User: This site on an archaeal 5'-deoxynucleotidase mixes small hydrophobic side chains on helices with charges of both signs. How does a minibinder cover such a surface without stranding a charge away from water?

Target: MDLDAAMDRIKHLNRAGWVLAGHDAPESVAAHSWGMAVRCLQHCPEDLDLATVLSMALVHDLAEAVVGDITPHDGVDKAEKHAQERAAMASIAPQWLDLWDLYEAGDSPEAVFVKRMDSLDMAAQAVAYEAQGLIDGAPFVASAERRLAGTQWSTDS

Starting binder: QSEEERIQEGLDVFWELQSNYLSAGYAEADALGGGDKEAFEGKIDLIDLAIARLFLEMKRNPSMTPSDLRDESFRAARAILASQ

Folding the sequences together gives this model.
């Protein structure tokens, strides 16, 4: 699958977490990636590389165009999921494979920051959907709380 | 006030607090963190997440008003900033 085809697919691919929560027509993977990128733009600390941060946000879920949105409930081993996604990225956009690897490793300050913004975007979306009576937002906010408790970006000097 | 109106007003407060912390800059940081910008910036995501939890509490408790959501959100923000 080439990049143009993958981009078109993620514009229409529903976020699986919302579907599993009972929302029939939730935001797409692309809509989420865009919202997360805006949060990164708003909050990026001065000591992080903004171009790296925004690029990670835009490409982090491109593999879902090929492998779909694999959830923990699908019973797929984490190492197997990572290998499937990496193969998809190598096919879709080999020029960004190193960037995707850096994001997935989760040990650079930029990757940590982007992963925290991902959790914040999810929590805010859960609030909006619960306000509309579409889902129970509590599990999503709780998940975001656990993720932020286990991560931090840039320690000061 | 109808339940739908209460929930919508609470959502408007939620978005306002998110926007004010994110777009207002240091004025809100001064009020909450005593002028320590670096301490506030390191806690913004925790504060925003606490406000999200408080919204869910307000929606599920008809006795909790949008004004209560605002007051509890500032209290939570102060507690988070005080926890060094």

Expert: The starting binder lays two helices against it, offering both nonpolar and charged side chains. All structures and outcomes here are computed, so they are plausible but untested by experiment. Swapped residues are always the binder's, and their contact partners are the target's.

User: The first candidate changes glycine 42 to arginine in helix 2 and arginine 75 to alanine in helix 3. Neither old residue has a steady partner. Is it tighter or looser than the start?

Expert: Tighter, by prediction, so it becomes the baseline. Arg42 hydrogen-bonds to the Leu148 backbone, and binder Tyr26 and Asp30 reach His43 and Pro45. Replacing glycine may also steady the helix, but neither swap is tested alone.

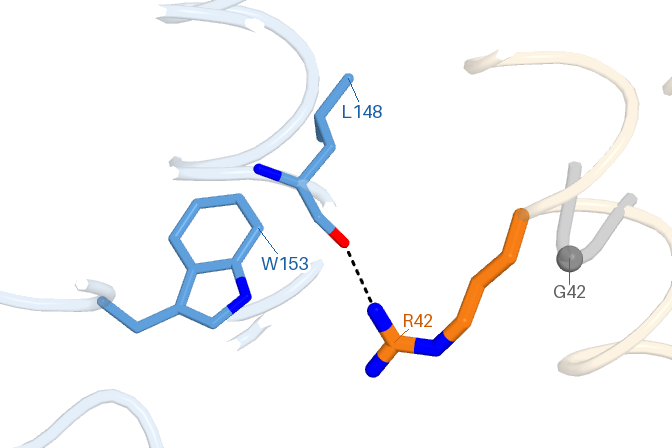
Glycine 42 to arginine near Leu148 and Trp153, with the old residue overlaid in gray, the new in orange and the target's in blue. The close-ups each come from a single predicted structure, whose polar contacts are dashed; the text goes by what most predictions agree on, which may be fewer bonds.

User: In helix 2, Lys37 touches Pro45 and pairs with Asp47, while Arg60 pairs with Glu130 and Asp136. Would lysine 37 to leucine plus arginine 60 to leucine help or hurt?

Expert: Hurt, and badly, in the prediction. Neither leucine keeps a steady contact. The lost salt bridges are the likely cause, though each swap's share is unknown.

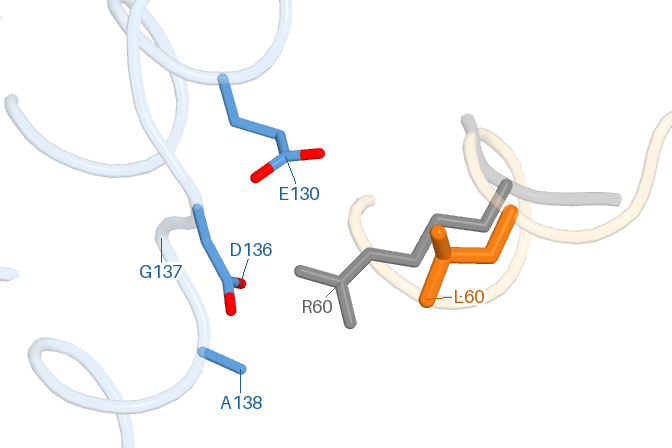
Arginine 60 to leucine, with target Glu130 and Asp136.

User: In helix 1, Trp15 rests on Ala124, and Ser23 grazes Gln42 and His43. Does tryptophan 15 to phenylalanine with serine 23 to arginine outperform the baseline?

Expert: No, they are predicted to perform alike. Phe15 only brushes Ala128, while Arg23 settles against Gln42 and His43, so a loss and a gain may cancel.

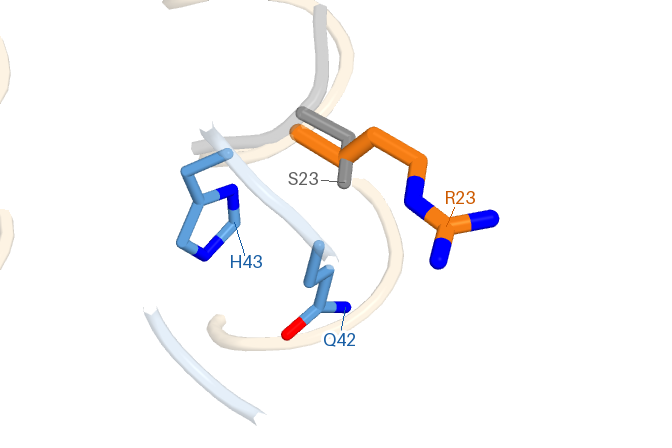
Serine 23 to arginine, with target Gln42 and His43.

User: Asp45, in helix 2, forms a salt bridge with Arg116 and touches Leu120. Is aspartate 45 to glutamate worse than the baseline?

Expert: No, predicted binding is equivalent. Glu45 keeps both partners, suggesting there is room for a longer acid.

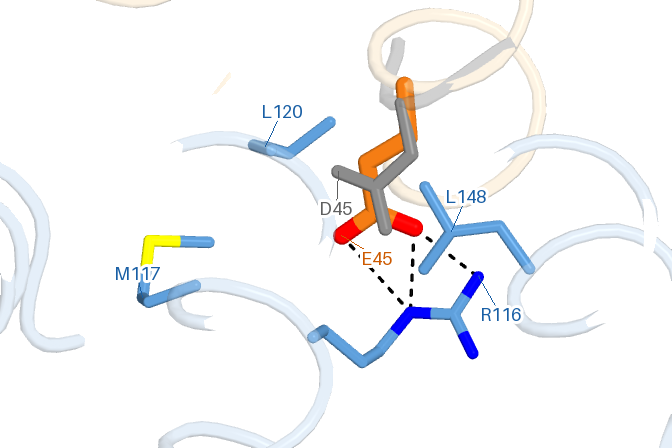
Aspartate 45 to glutamate, with target Arg116 and Leu120.

User: Tyr26 in helix 1 leans on His43, and Glu41 in helix 2 pairs with Arg116. Is tyrosine 26 to serine with glutamate 41 to tyrosine tighter or looser?

Expert: Neither; computed affinity matches the baseline. Ser26 loses contact, and Tyr41 lies against Arg116 and Trp153 without the salt bridge. New hydrogen bonds from binder Gln18 and Ser19 to Arg39 and Gln42 may compensate.

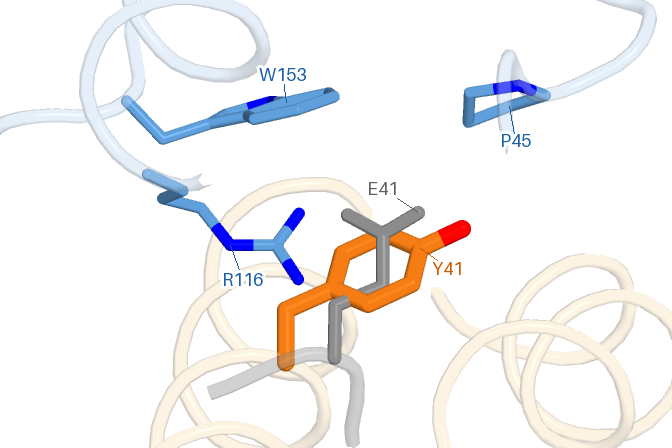
Glutamate 41 to tyrosine, with target Pro45, Arg116 and Trp153.

User: Back at Asp45, the partner of Arg116, would aspartate 45 to glutamine help or hurt?

Expert: It is predicted to hurt. Gln45 touches Arg116, Leu120 and Leu148 but cannot form a salt bridge. Since the similarly sized glutamate is tolerated, the negative charge is probably what matters.

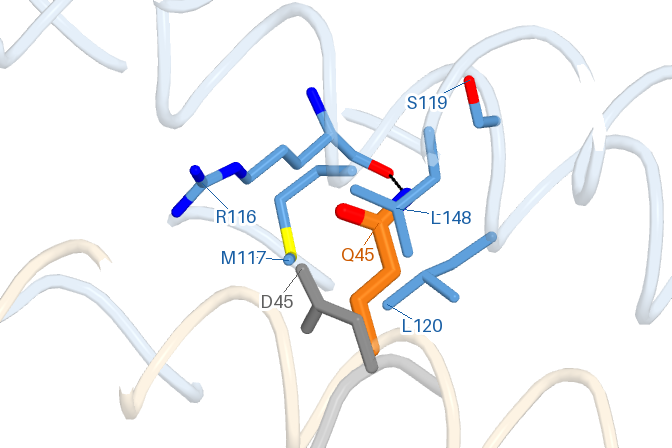
Aspartate 45 to glutamine, with target Arg116, Leu120 and Leu148.

User: In helix 1, Leu11 covers Ala131, and Phe14 covers Ala124 and Val127. Does leucine 11 to isoleucine with phenylalanine 14 to valine outperform the baseline?

Expert: No, it underperforms by a wide predicted margin. Ile11 only skims Val127 and Ala131, Val14 has no steady partner, and binder Trp15 leaves Ala124. Together, these beta-branched residues probably lack the reach to cover such small target side chains, and they suit helices less well.

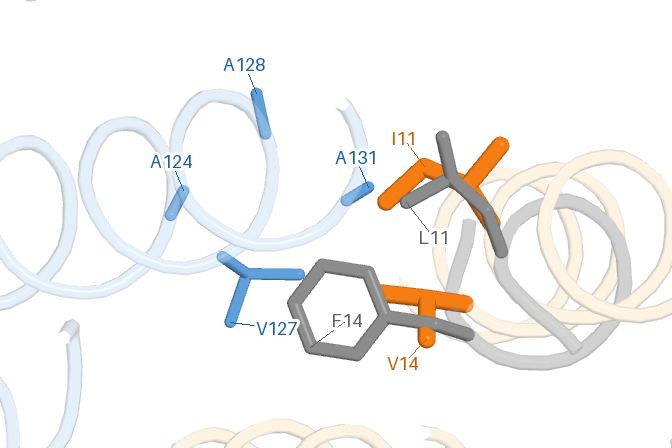
Leucine 11 to isoleucine and phenylalanine 14 to valine, with target Ala124, Val127 and Ala131.

User: Asp30 in helix 1 touches Pro45 near the like-charged Glu46 and Asp47, and Glu41 pairs with Arg116. Is aspartate 30 to glycine with glutamate 41 to glycine worse?

Expert: No, it is modelled as equivalent. Gly30 loses contact and Gly41 hardly reaches Arg116. Relieved repulsion may offset the lost salt bridge, or both positions may matter little.

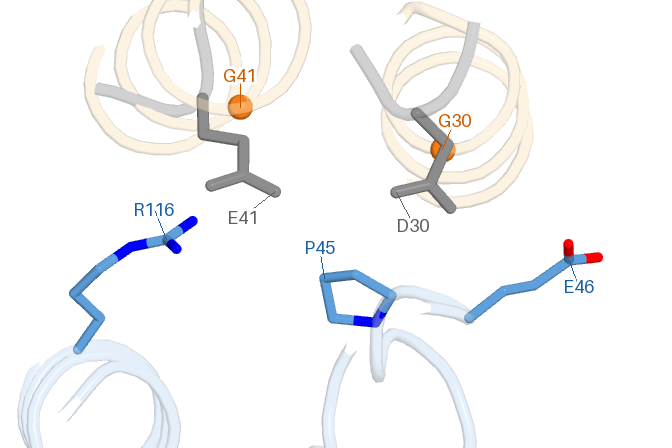
Aspartate 30 and glutamate 41 to glycine, with target Pro45, Glu46 and Arg116.

User: In helix 2, Leu49 nestles among Leu120, Ala144, Glu145 and Leu148, and Ala52 meets Val141. Is leucine 49 to isoleucine with alanine 52 to leucine tighter or looser?

Expert: Neither, by prediction. Ile49 keeps the same partners, and Leu52 adds Ala123, Ala124 and Val127. Contacts lost by binder Trp15, Arg42 and Asp45 may cancel that gain.

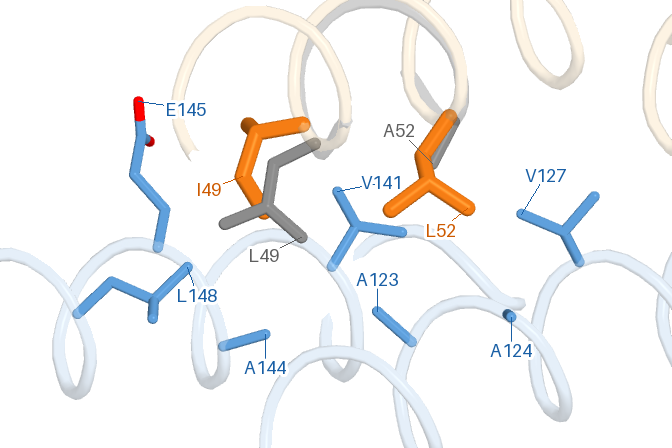
Leucine 49 to isoleucine and alanine 52 to leucine, with target Val127, Val141 and Leu148.

User: Further along helix 2, Leu56 sits among Val127, Glu130, Gly137, Ala138 and Val141. Would leucine 56 to tyrosine help or hurt?

Expert: It is expected to hurt severely. No reliable bound arrangement emerges, so the new contacts are unknown. The ring is plausibly too large for this hollow.

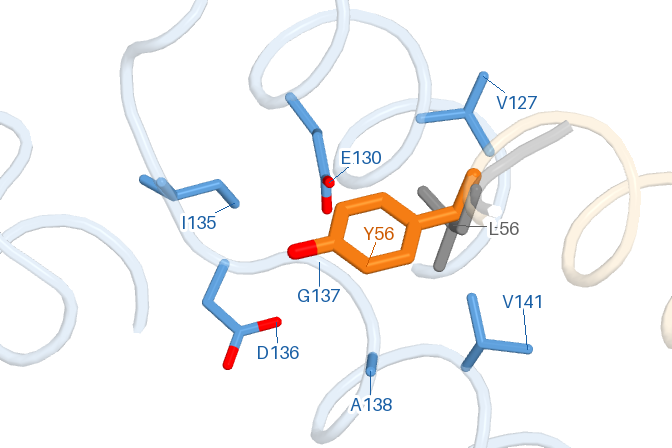
Leucine 56 to tyrosine, overlaid on the baseline pose near target Val127, Glu130 and Val141.

User: Gly25, in helix 1, has no steady target contact. Does glycine 25 to leucine outperform the baseline?

Expert: Yes, it is predicted to, and it becomes the new baseline. Leu25 has no steady partner either, so direct contact doesn't explain the gain. Leucine favors helices more than glycine does and may stabilize the fold. Elsewhere, binder Trp15, Gln18 and Glu38 gain contacts with Ala128, Arg39 and Ser154, while binder Arg42 loses its bond to Leu148 and Asp45 leaves Leu120.

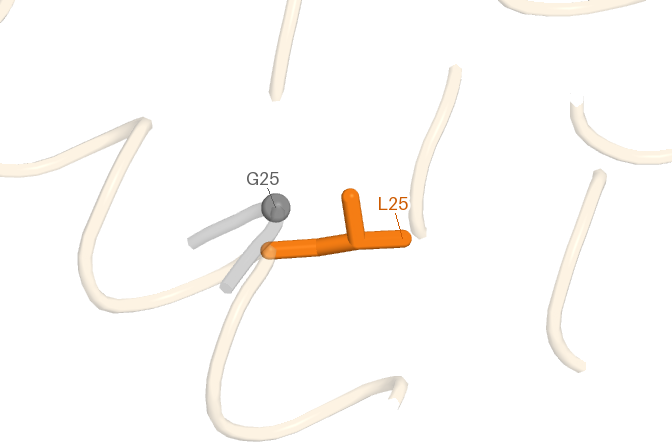
Glycine 25 to leucine, with no target residue near enough to draw.

User: Trp15 now rests on Ala128, and Phe55 in helix 2 covers Val127 and Ala131. Is tryptophan 15 to tyrosine with phenylalanine 55 to aspartate worse than this baseline?

Expert: Yes, far worse in the prediction, which cannot place the binder with confidence. A carboxylate on a nonpolar patch should be costly, although the tyrosine may contribute too.

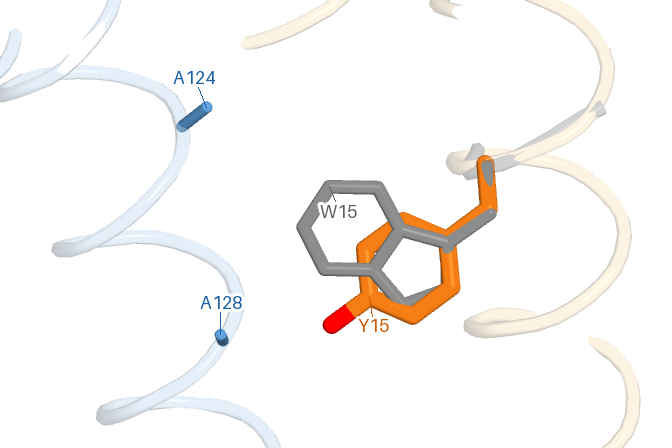
Tryptophan 15 to tyrosine, overlaid on the baseline pose near target Ala124 and Ala128.

User: Ala52 touches Val141. Is alanine 52 to tyrosine tighter or looser?

Expert: Much looser, as modelled. Tyr52 adds Ala123, Ala124 and Val127 and hydrogen-bonds to the Leu120 backbone, but binder Trp15 leaves Ala128 and binder Glu38 loses its bonds to Ser154. Leucine is tolerated here in a paired swap, so the larger, rigid ring may wedge the surfaces apart.

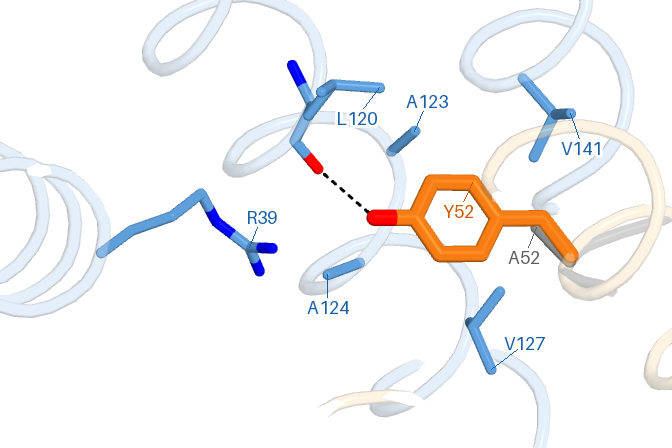
Alanine 52 to tyrosine, with target Leu120, Ala123, Ala124, Val127 and Val141.

User: Ser19, in helix 1, just brushes Gln42. Would serine 19 to lysine help or hurt?

Expert: Neither, really, in the prediction. Lys19 also just brushes Gln42, suggesting a peripheral position.

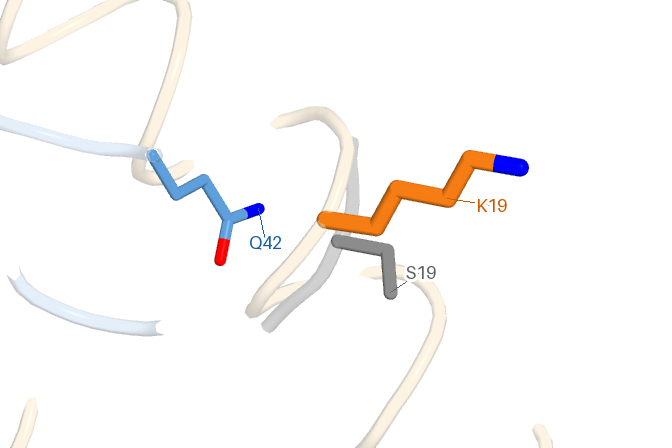
Serine 19 to lysine, with target Gln42.

User: Asp30 now touches Pro45 and Glu46, bonding to the latter's backbone despite their like charges. Does aspartate 30 to asparagine outperform the baseline?

Expert: No, their computed binding is alike. Asn30 keeps the backbone bond and removes the repulsion, which apparently costs little.

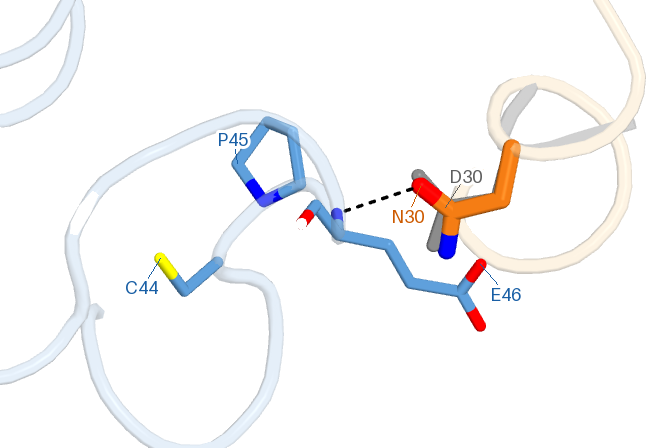
Aspartate 30 to asparagine, with target Cys44, Pro45 and Glu46.

User: Lys59, late in helix 2, lies against Glu130 in a salt bridge. Is lysine 59 to leucine worse?

Expert: Yes, it is predicted to be far worse, with no trustworthy complex to inspect. Leucine probably crowds the target's carboxylate while offering no countercharge.

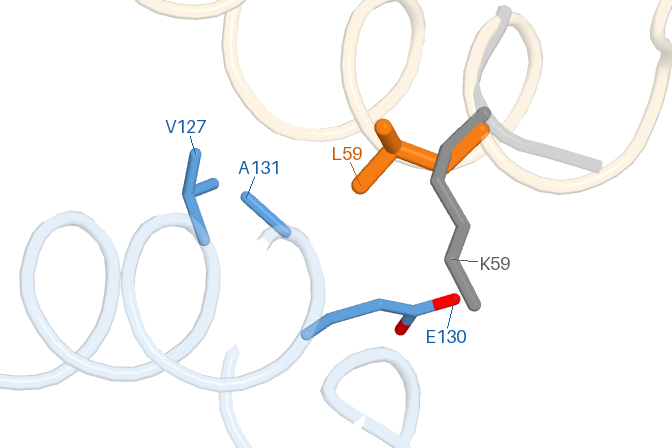
Lysine 59 to leucine, overlaid on the baseline pose near target Val127, Glu130 and Ala131.

User: Glu38, in helix 2, touches Trp153 and hydrogen-bonds to Ser154 and Thr155. Is glutamate 38 to leucine tighter or looser?

Expert: Neither; expected affinity matches the baseline. Leu38 rests on Trp153 and Thr155 without those bonds, and binder Arg42 loses its links to Thr155 and Asp156. Polar contacts with this loop may be worth little because water competes for them.

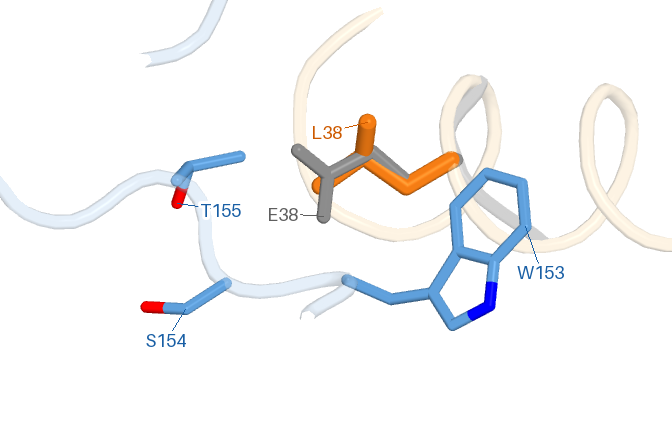
Glutamate 38 to leucine, with target Trp153, Ser154 and Thr155.

User: Asp48, midway along helix 2, rests on Leu120. Would aspartate 48 to valine help or hurt?

Expert: Hurt, according to the prediction. Val48 still meets Leu120, so the local contact doesn't explain it. Binder Glu38 loses contacts with Trp153 and Ser154, hinting that the branched side chain shifts the helix.

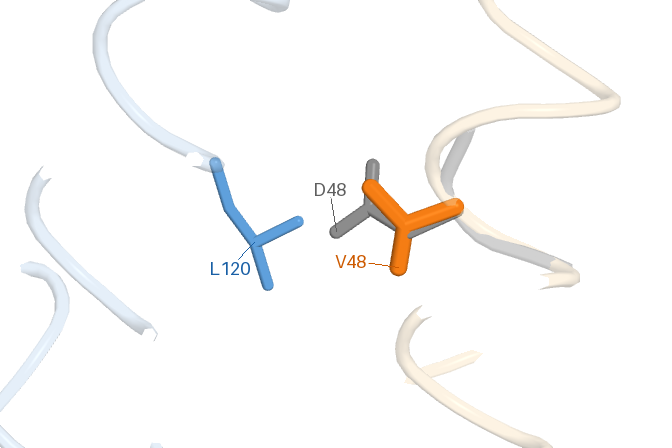
Aspartate 48 to valine, with target Leu120.

User: Which design comes out best overall?

Expert: The one carrying glycine 42 to arginine, arginine 75 to alanine and glycine 25 to leucine. It is predicted to bind far better than the start, with a confidently modelled interface.

Its sequence: QSEEERIQEGLDVFWELQSNYLSALYAEADALGGGDKEAFERKIDLIDLAIARLFLEMKRNPSMTPSDLRDESFAAARAILASQ

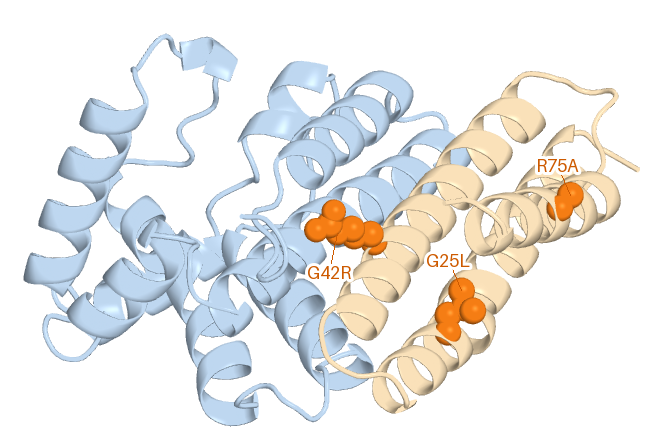
The final complex, with the target pale blue, the binder pale orange and side chains that differ from the start as orange spheres.

User: So what does this target want from a binder?

Expert: The predictions favor broad hydrophobic side chains over target Ala124, Val127 and Ala131, supplied by binder Leu11, Phe14 and Phe55, though that evidence comes from paired swaps. Beside them, they favor an aliphatic residue at binder position 49, leucine at 56, and alanine or perhaps leucine at 52.

Around this core they favor complementary charges: an acid at binder position 45 for target Arg116, lysine at 59 for Glu130, and probably bases at 37 and 60 for Asp47, Glu130 and Asp136. Helix-friendly replacements for glycine are favored at 25 and possibly 42, while binder positions 19, 30, 38 and 41 appear tolerant.

They argue against tyrosine at 52 or 56, valine at 48, shrinking the helix 1 hydrophobes, putting charge on the nonpolar patch, and neutralizing position 45 or 59.